# A nanobody against a clostridial restriction endonuclease

Our target is a restriction endonuclease from Clostridia: MEEIRRVERAICALRTGPGQTEMQLHAQVARALAEAGLEAEHEANLGGGRRIDFLCGGVGVEVKRGKPVRGALLRQLARYAQSDAIRGIVLVVERSAHLPATVGGKPVRVVSLNRQWGISLP

Our starting binder is this nanobody, with both chains numbered sequentially: QVQLQESGGGLVQAGGSLRLSCTTSGLTTGIIIMSWFRQAPGEEREFVGAISGSGSKSDYADSVKGRFTISRDNAKNTFYLQMNSLKTEDTAVYYCAALVLGTRRRPGVPEYWGQGTQVTVSS

Backbone model:
């Protein structure tokens, strides 16, 4: 949907260097969303003990540093997708992640930050 | 008016411990990140560590990892830096800084800084 593409596009505009902490990435994502004119809630409570890094309209944003374990990541995204506040998810990763186009019947988009450097991470 | 105020600095012997506080006031929106920085005489300001507004995630510089811990008060207006096993190299002015969600009057992600508190570690 258009709202998930707007969030994805805003985050794709990020310019990050290597060596960023997860908290620094959170700050940069917050700035990118604000620059795109998008209002977001940081560390949004989705109920049932679920907290997502950002909620921007109906779009959840999760920031993962390093290489997440795929099975655990999919379970986490499926838990987010159970919330009626979520219509789609944008996953922000330093390294590539291969995910299905939907999780819990809701669209998922992946933004890989390392491609902006022209560097392959191990 | 948003204000950050550090406290708890002082003189301590090497190997000792000290806890700094950062008290926030005047915030109408949430804190995204609370960070601690330090600056020794003649040096550039150095990142020490950071904690998310909720307290659920934290990161530390390698030079302090395992010795320093950032936490927050459950009342949500005070953050702490617990410094253990202090070394003379930890002597510096310590600053807290917050990135917060903007408001309609001040959109974006504004950044606020405290005035600093001196920590002196003697041998």
């Amino acid at each position: 949907m258009e709202e998930i593409r707007r969030v994805e596009r805003a985050i794709c505009a990020l310019r990050t260097g290597p060596g960023q902490t997860e908290m620094q990435l959170h700050a940069q994502v917050a700035r990118a969303l604000a620059e795109a004119g998008l209002e977001a809630e940081h560390e949004a409570n989705l109920g049932g003990g679920r907290r997502i890094d950002f909620l921007c309209g109906g779009v959840g944003v999760e920031v993962k540093r390093g290489k997440p374990v795929r099975g655990a990541l999919l379970r986490q995204l499926a838990r987010y997708a159970q919330s009626d506040a979520i219509r789609g998810i944008v996953l922000v990763v330093e390294r590539s992640a291969h995910l299905p186009a939907t999780v819990g019947g809701k669209p998922v988009r992946v933004v890989s930050l390392n491609r902006q450097w022209g560097i392959s991470l191990p | 008016q948003v204000q950050l105020q550090e406290s708890g600095g002082g003189l301590v012997q090497a190997g000792g411990s000290l806890r700094l506080s950062c008290t926030t006031s005047g915030l109408t929106t949430g804190i995204i990140i609370m960070s601690w920085f330090r600056q020794a005489p003649g040096e550039e300001r150095e990142f020490v560590g950071a904690i998310s507004g909720s307290g659920s995630k934290s990161d530390y510089a390698d030079s302090v990892k395992g010795r320093f811990t950032i936490s927050r008060d459950n009342a949500k207006n005070t953050f702490y830096l617990q410094m253990n096993s202090l070394k003379t190299e930890d002597t510096a002015v310590y600053y807290c800084a917050a990135l917060v969600l903007g408001t309609r009057r001040r959109p974006g992600v504004p950044e606020y800084w405290g005035q600093g508190t001196q920590v002196t570690v003697s041998s």

Every structure and binding effect here is a computer prediction, not a measurement.

## CDR1 and CDR2, facing the target's Met23, His42 and Glu43

Round one brings p.Ile32Ser and p.Ala50Trp into the binder, and the predicted call is: far worse. In the starting design, Ile32 of CDR1 rests against the target's His42, and Ala50 of CDR2 against its Met23. The variant has no reliable placement on the target, so we have no new contacts to inspect. Serine may offer too little nonpolar surface, or tryptophan too much bulk, but this pair can't tell us which. The starting design remains our parent sequence, the one we build on and compare against.

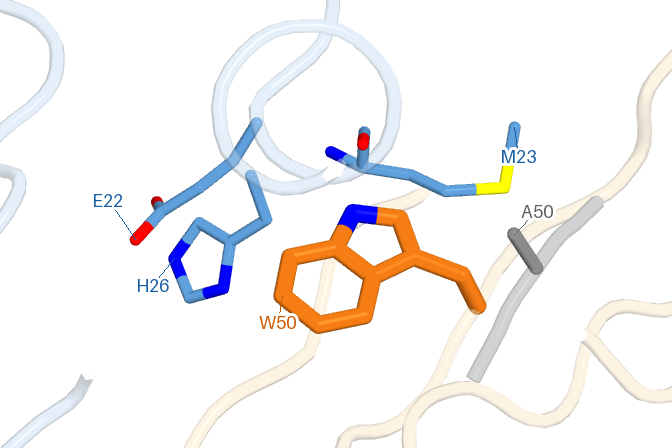
Here is p.Ala50Trp, with the old side chain in gray, the new one in orange, and target residues Glu22, Met23 and His26 in blue. Throughout, dashed lines are the polar contacts of just the one model drawn; the text follows the consensus of the predictions, so the two can differ.

Round two is in CDR2. Following p.Gly53Trp, the complex is predicted to be much less stable. Gly53 only grazes the target's Glu43, and with tryptophan no convincing complex emerges. Glycine allows backbone shapes that other residues find costly, so the loop may be disturbed in this particular parent sequence, though the contacts don't establish that.

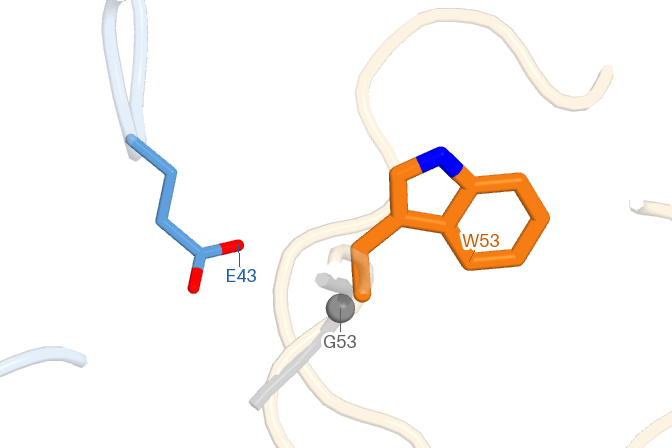
We see p.Gly53Trp beside the target's Glu43.

For round three, the change is p.Ser52Asp, and the expected hold on the target is far looser. Ser52 lies against the target's Met23 and hydrogen-bonds to its Glu43, while the aspartate variant can't be placed with confidence. The likely trouble is that we have replaced a hydrogen-bond donor with a negative charge, right beside another negative charge.

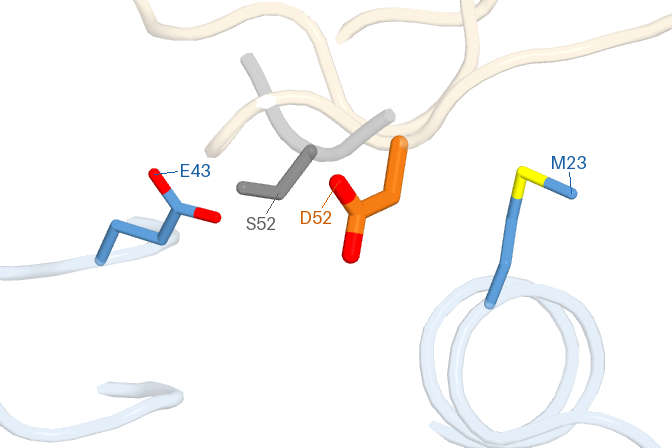
This is p.Ser52Asp with the target's Met23 and Glu43.

Round four is p.Asp59Ser, and the computed call is: no real difference. Asp59, in CDR2, touches the target's Thr21 and hydrogen-bonds to the backbone of its Glu22. Serine gives those up and merely brushes target Met23. Perhaps a small polar side chain lets water satisfy that backbone instead. With nothing gained, we keep aspartate.

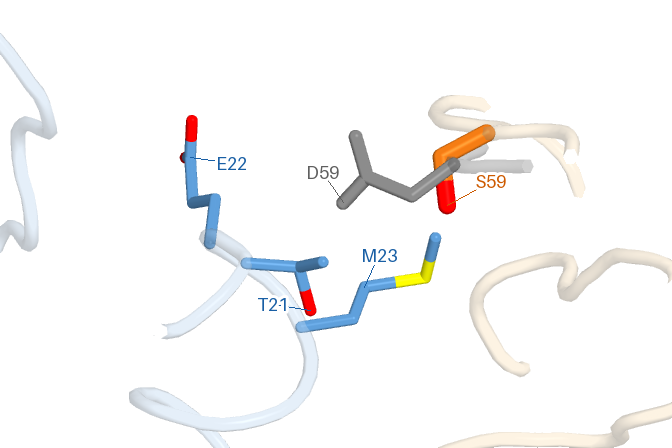
Around p.Asp59Ser are the target's Thr21, Glu22 and Met23.

## CDR1, CDR3 and the target's helix

Round five pairs two substitutions. Following p.Ile32Leu and p.Val109Ala, the modelled complex is much more stable. Leu32 keeps the contact with the target's His42 and adds a backbone hydrogen bond to it. In CDR3, Val109 leans on the target's Ala30 and Arg31, whereas alanine just skims its Ala30 and Ala34.

Other contacts shift too. The binder's Ile33 leaves target Met23 for His26 and His42, its framework Phe47 reaches target Gln24, and its Lys57 stops pressing on target Glu22. A smaller residue at 109 might let the nanobody settle differently, but this round can't divide the credit. Both substitutions enter the parent sequence.

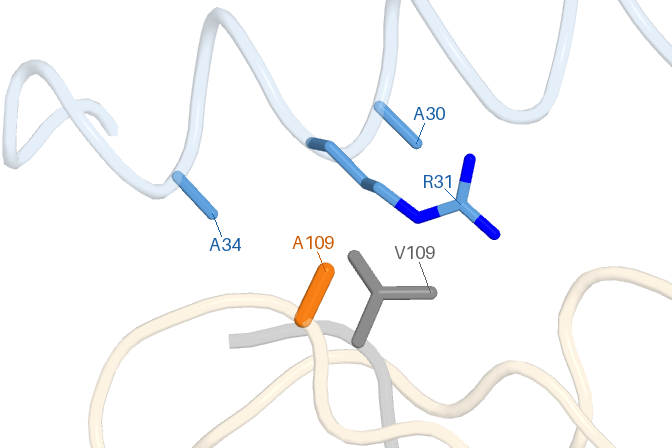
This view shows p.Val109Ala with the target's Ala30, Arg31 and Ala34.

## CDR2 near the target's Glu43 and Arg51

In round six the change is p.Ser56Asp, and the predicted hold is looser. Ser56 hydrogen-bonds to the target's Glu43, and aspartate trades that for a salt bridge with its Arg51. That sounds attractive, but repulsion from Glu43 and the cost of stripping water from a charge plausibly outweigh it. Serine stays.

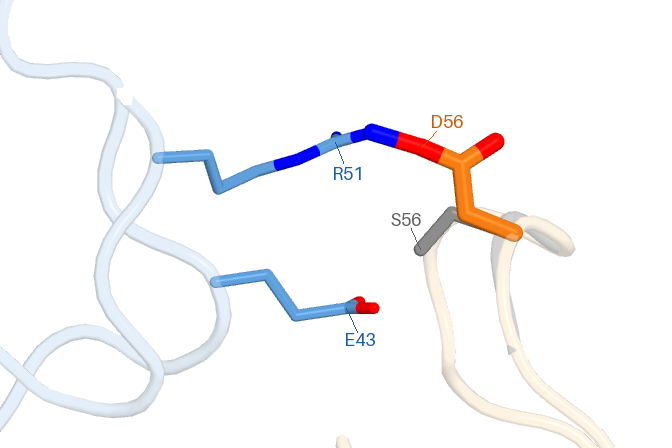
Here p.Ser56Asp appears with the target's Glu43 and Arg51.

## Position 33 in CDR1

Round seven is p.Ile33Pro, and the predicted call is: far worse. Ile33 nestles among the target's His26, Ala27 and His42, and with proline we get no dependable binding arrangement. Proline restricts the backbone, removes its amide hydrogen and has less reach, any of which could spoil the fit.

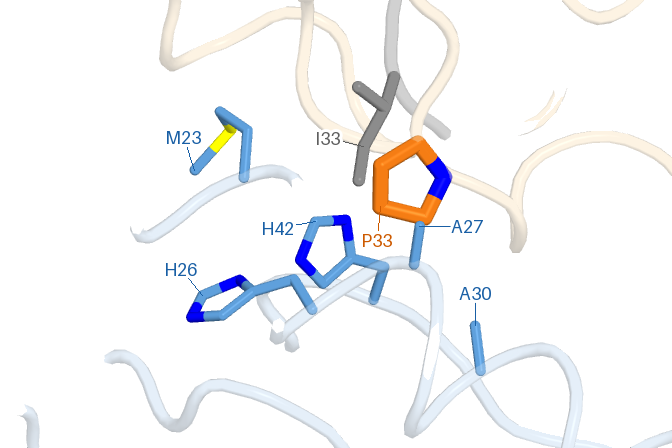
We see p.Ile33Pro among the target's Met23, His26, Ala27, Ala30 and His42.

Round eight stays at this position. Following p.Ile33Gln, the complex is computed to be much less stable. Glutamine contacts the target's Met23 in place of His26, Ala27 and His42, and the binder's Ser54 loses its backbone hydrogen bond to target Glu43. My inference is that a polar amide sits poorly where a hydrocarbon fits. We keep isoleucine.

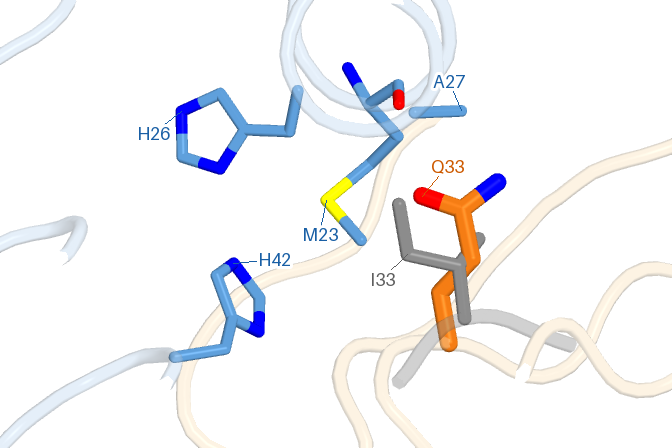
This is p.Ile33Gln with the target's Met23, His26, Ala27 and His42.

## Position 110 in CDR3

Round nine's change is p.Pro110Tyr, and the expected hold on the target is tighter. Neither proline nor tyrosine makes lasting contact with the target. The new contact turns up in another loop, where the binder's Leu32 meets target Ala30. The effect may be indirect, through the shape of CDR3, but the local contacts don't explain it. Tyr110 joins the parent sequence.

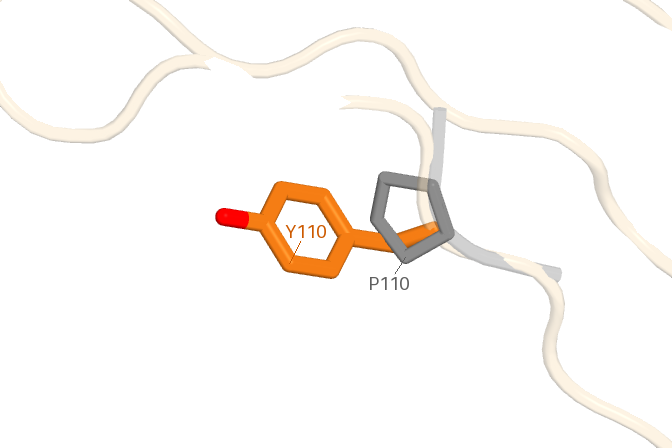
Here is p.Pro110Tyr, with no target residue near enough to draw.

## Around the target's Thr21, Met23 and Glu43

Round ten is p.Asp59Asn, and the computed call is: far worse. In this parent sequence, Asp59 touches the target's Thr21 and Met23, and hydrogen-bonds to Thr21 and the backbone of Glu22 and Met23. Asparagine still touches, but those hydrogen bonds vanish. The binder's Phe47 also leaves target Gln24, while its Ile33 picks up Met23.

Those target residues begin a helix, where exposed backbone amides welcome a negative charge. Why, then, is serine tolerated in round four? Possibly because aspartate is less extensively bonded in that earlier parent sequence, or because serine leaves room for water that asparagine excludes. Asp59 stays.

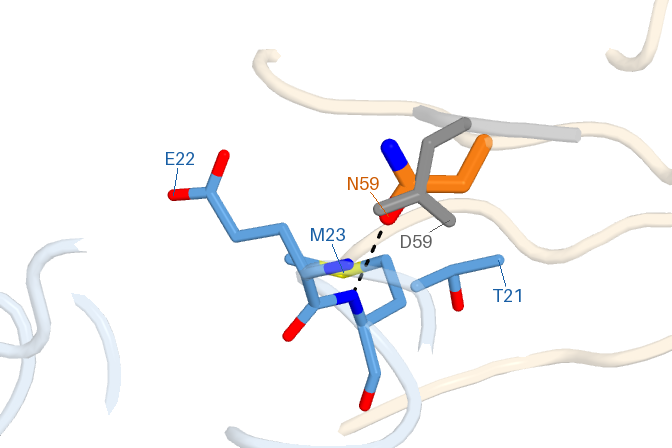
The target's Thr21, Glu22 and Met23 are drawn around p.Asp59Asn.

In round eleven, following p.Ile33Leu and p.Ser54Ile, the modelled complex is about equally stable. Leu33 contacts the target's Met23 instead of His26, Ala27 and His42. Ile54 replaces serine's hydrogen bonds to target Glu43 with close contact against Glu43 and Arg51. Notice that leucine shifts much as glutamine does, which hints that polarity is glutamine's problem. These two substitutions could also offset each other, and neither is kept.

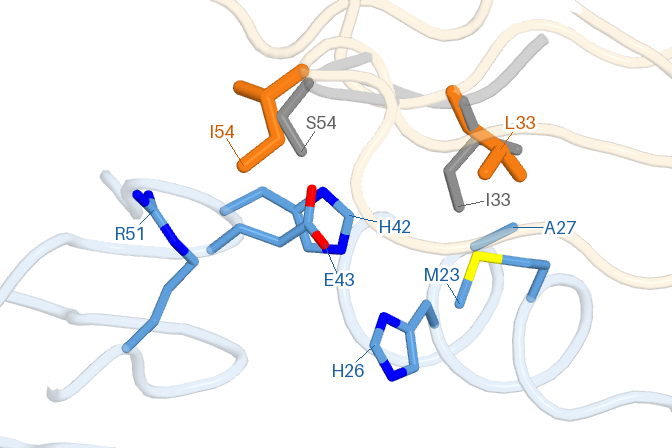
We see p.Ile33Leu and p.Ser54Ile with the target's Met23, His26, Ala27, His42, Glu43 and Arg51.

For round twelve the change is p.Ala50Trp on its own, and the predicted hold is far looser. Alanine sits against the target's Met23, and the tryptophan variant finds no credible fit. So this substitution is damaging without any change at position 32, most likely because there is no room for its rings. We keep alanine.

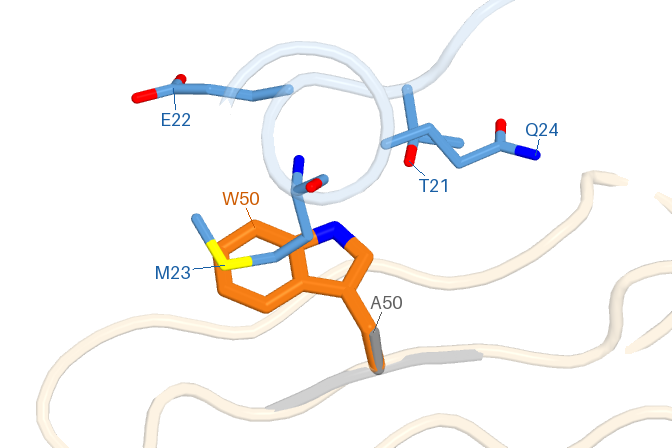
The p.Ala50Trp variant is overlaid on the earlier design's pose, beside the target's Thr21, Glu22, Met23 and Gln24.

Round thirteen combines p.Ser56Ala and p.Ser58Asn, and the predicted call is: about the same. Ala56 loses the hydrogen bond to the target's Glu43 and only brushes Glu43 and Arg51. Position 58 grazes target Met23 with either side chain. That hydrogen bond looks dispensable here, suggesting that the added charge is what hurts in round six. The parent sequence is unchanged.

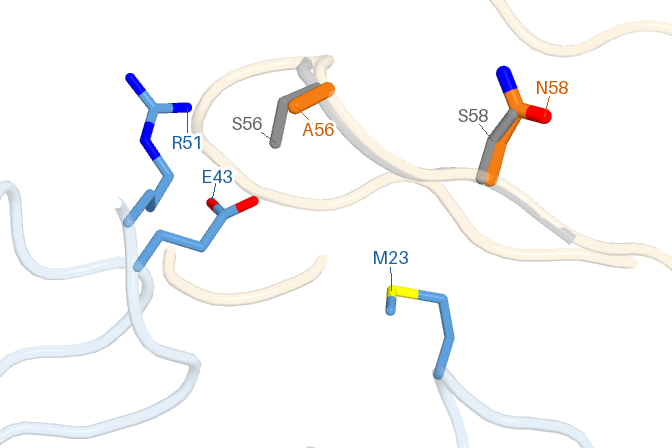
Here are p.Ser56Ala and p.Ser58Asn with the target's Met23, Glu43 and Arg51.

## The target's loop from Glu39 to Glu43

In round fourteen, following p.Leu32Ile, the complex is predicted to be more stable. This restores the starting residue. Isoleucine drops leucine's contact with the target's Ala30 but keeps both the contact and the backbone hydrogen bond with His42, so that bond doesn't require leucine. The binder's Ser54 also gains a hydrogen bond to target Arg51.

Isoleucine branches closer to the backbone, which may steady the loop. The result also points toward Ala109 as the useful half of round five, although we never test it alone. Ile32 goes into the parent sequence.

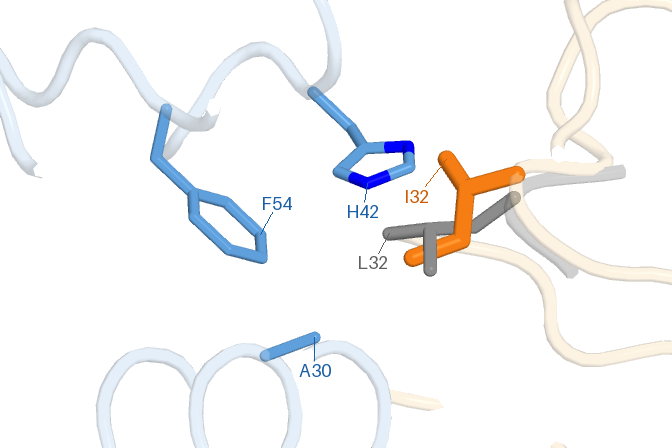
This is p.Leu32Ile with the target's Ala30, His42 and Phe54.

Round fifteen's changes are p.Ile31Arg in CDR1 and p.Gly108Glu in CDR3, and the computed hold is far looser. Ile31 has no persistent partner, whereas arginine forms a salt bridge with the target's Glu39 and a hydrogen bond to its Ala40 backbone. Position 108 skims target Ala34 before and after.

Meanwhile, the binder's Ile32 loses its grip on His42, and its Lys57 comes off Met23. In exchange, binder Ile33 gains Met23 and His42, and binder Ser52 presses against Glu43. Arginine may pull CDR1 out of position, or losing glycine may strain CDR3, and we can't separate the two. Neither goes forward.

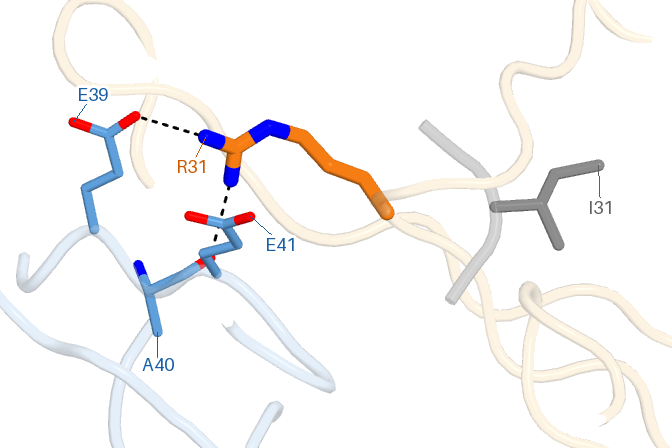
For p.Ile31Arg, the old binder is overlaid on the new pose beside the target's Glu39, Ala40 and Glu41.

In round sixteen, following p.Gly53Trp in the current parent sequence, the modelled complex is about equally stable. Glycine grazes the target's Glu43, while tryptophan finds no consistent partner. The binder's Ile32 and Ser54 lose their backbone hydrogen bonds to target His42 and Glu43, respectively. The contacts don't explain why this is so much milder than round two, but the surrounding sequence evidently matters. We keep glycine.

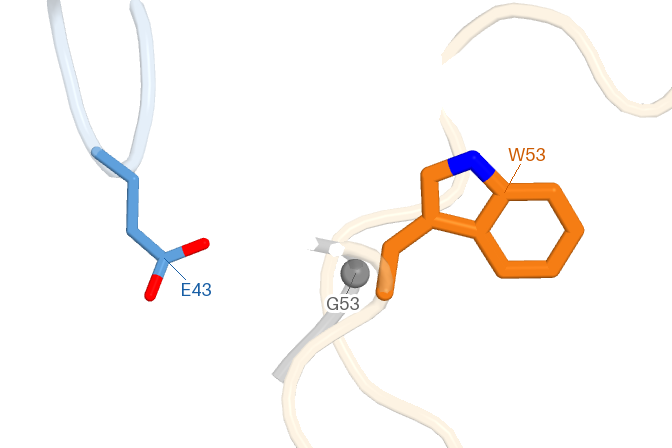
Here p.Gly53Trp is drawn with the target's Glu43.

## The whole interface

Our best design overall is the parent sequence from round fourteen: QVQLQESGGGLVQAGGSLRLSCTTSGLTTGIIIMSWFRQAPGEEREFVGAISGSGSKSDYADSVKGRFTISRDNAKNTFYLQMNSLKTEDTAVYYCAALVLGTRRRPGAYEYWGQGTQVTVSS

It differs from the start only by p.Val109Ala and p.Pro110Tyr. It is predicted to bind far better, and its interface is modelled with confidence.

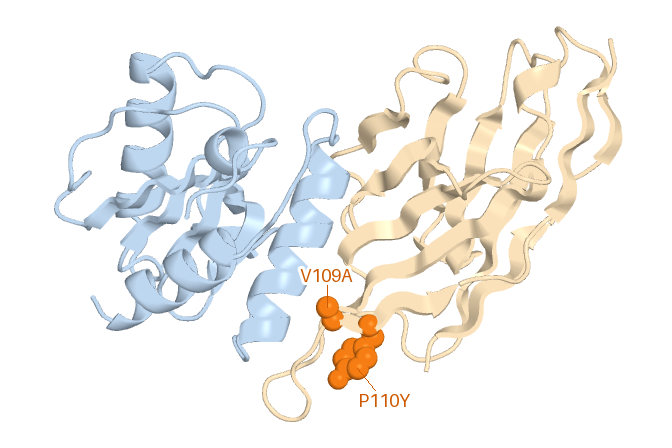
The whole final complex has the target in pale blue, the binder in pale orange, and side chains that differ from the start as orange spheres.

So what does this target want? In CDR1, the predictions favor branched hydrophobic side chains, with Ile32 against the target's His42 and Ile33 against its His26 and Ala27. From the framework, Phe47 covers target Thr21 and Gln24.

In CDR2, they favor a small Ala50 against target Met23, and a negative Asp59 at the start of that helix. The binder's Ser52, Ser54 and Ser56 offer hydrogen bonds to target Glu43, although the latter two can be replaced in the pairs we see. Its positive Lys57 bridges target Glu22 and Asp53.

In CDR3, they favor the small Ala109 against target Arg31, with tyrosine preferred to proline at 110. Other contacts there go untested: binder Leu99 and Leu101 on target Ala27 and Ala30, binder Arg104 with target Glu39, and binder Glu111 with target Arg31.

The predictions argue against bulk at 50, a negative charge at 52 or 56, proline or glutamine at 33, asparagine at 59, and Arg31 combined with Glu108. Tryptophan at 53 is neutral at best. Above all, they favor preserving the fit around the target's Met23, His42 and Glu43 over adding a new salt bridge.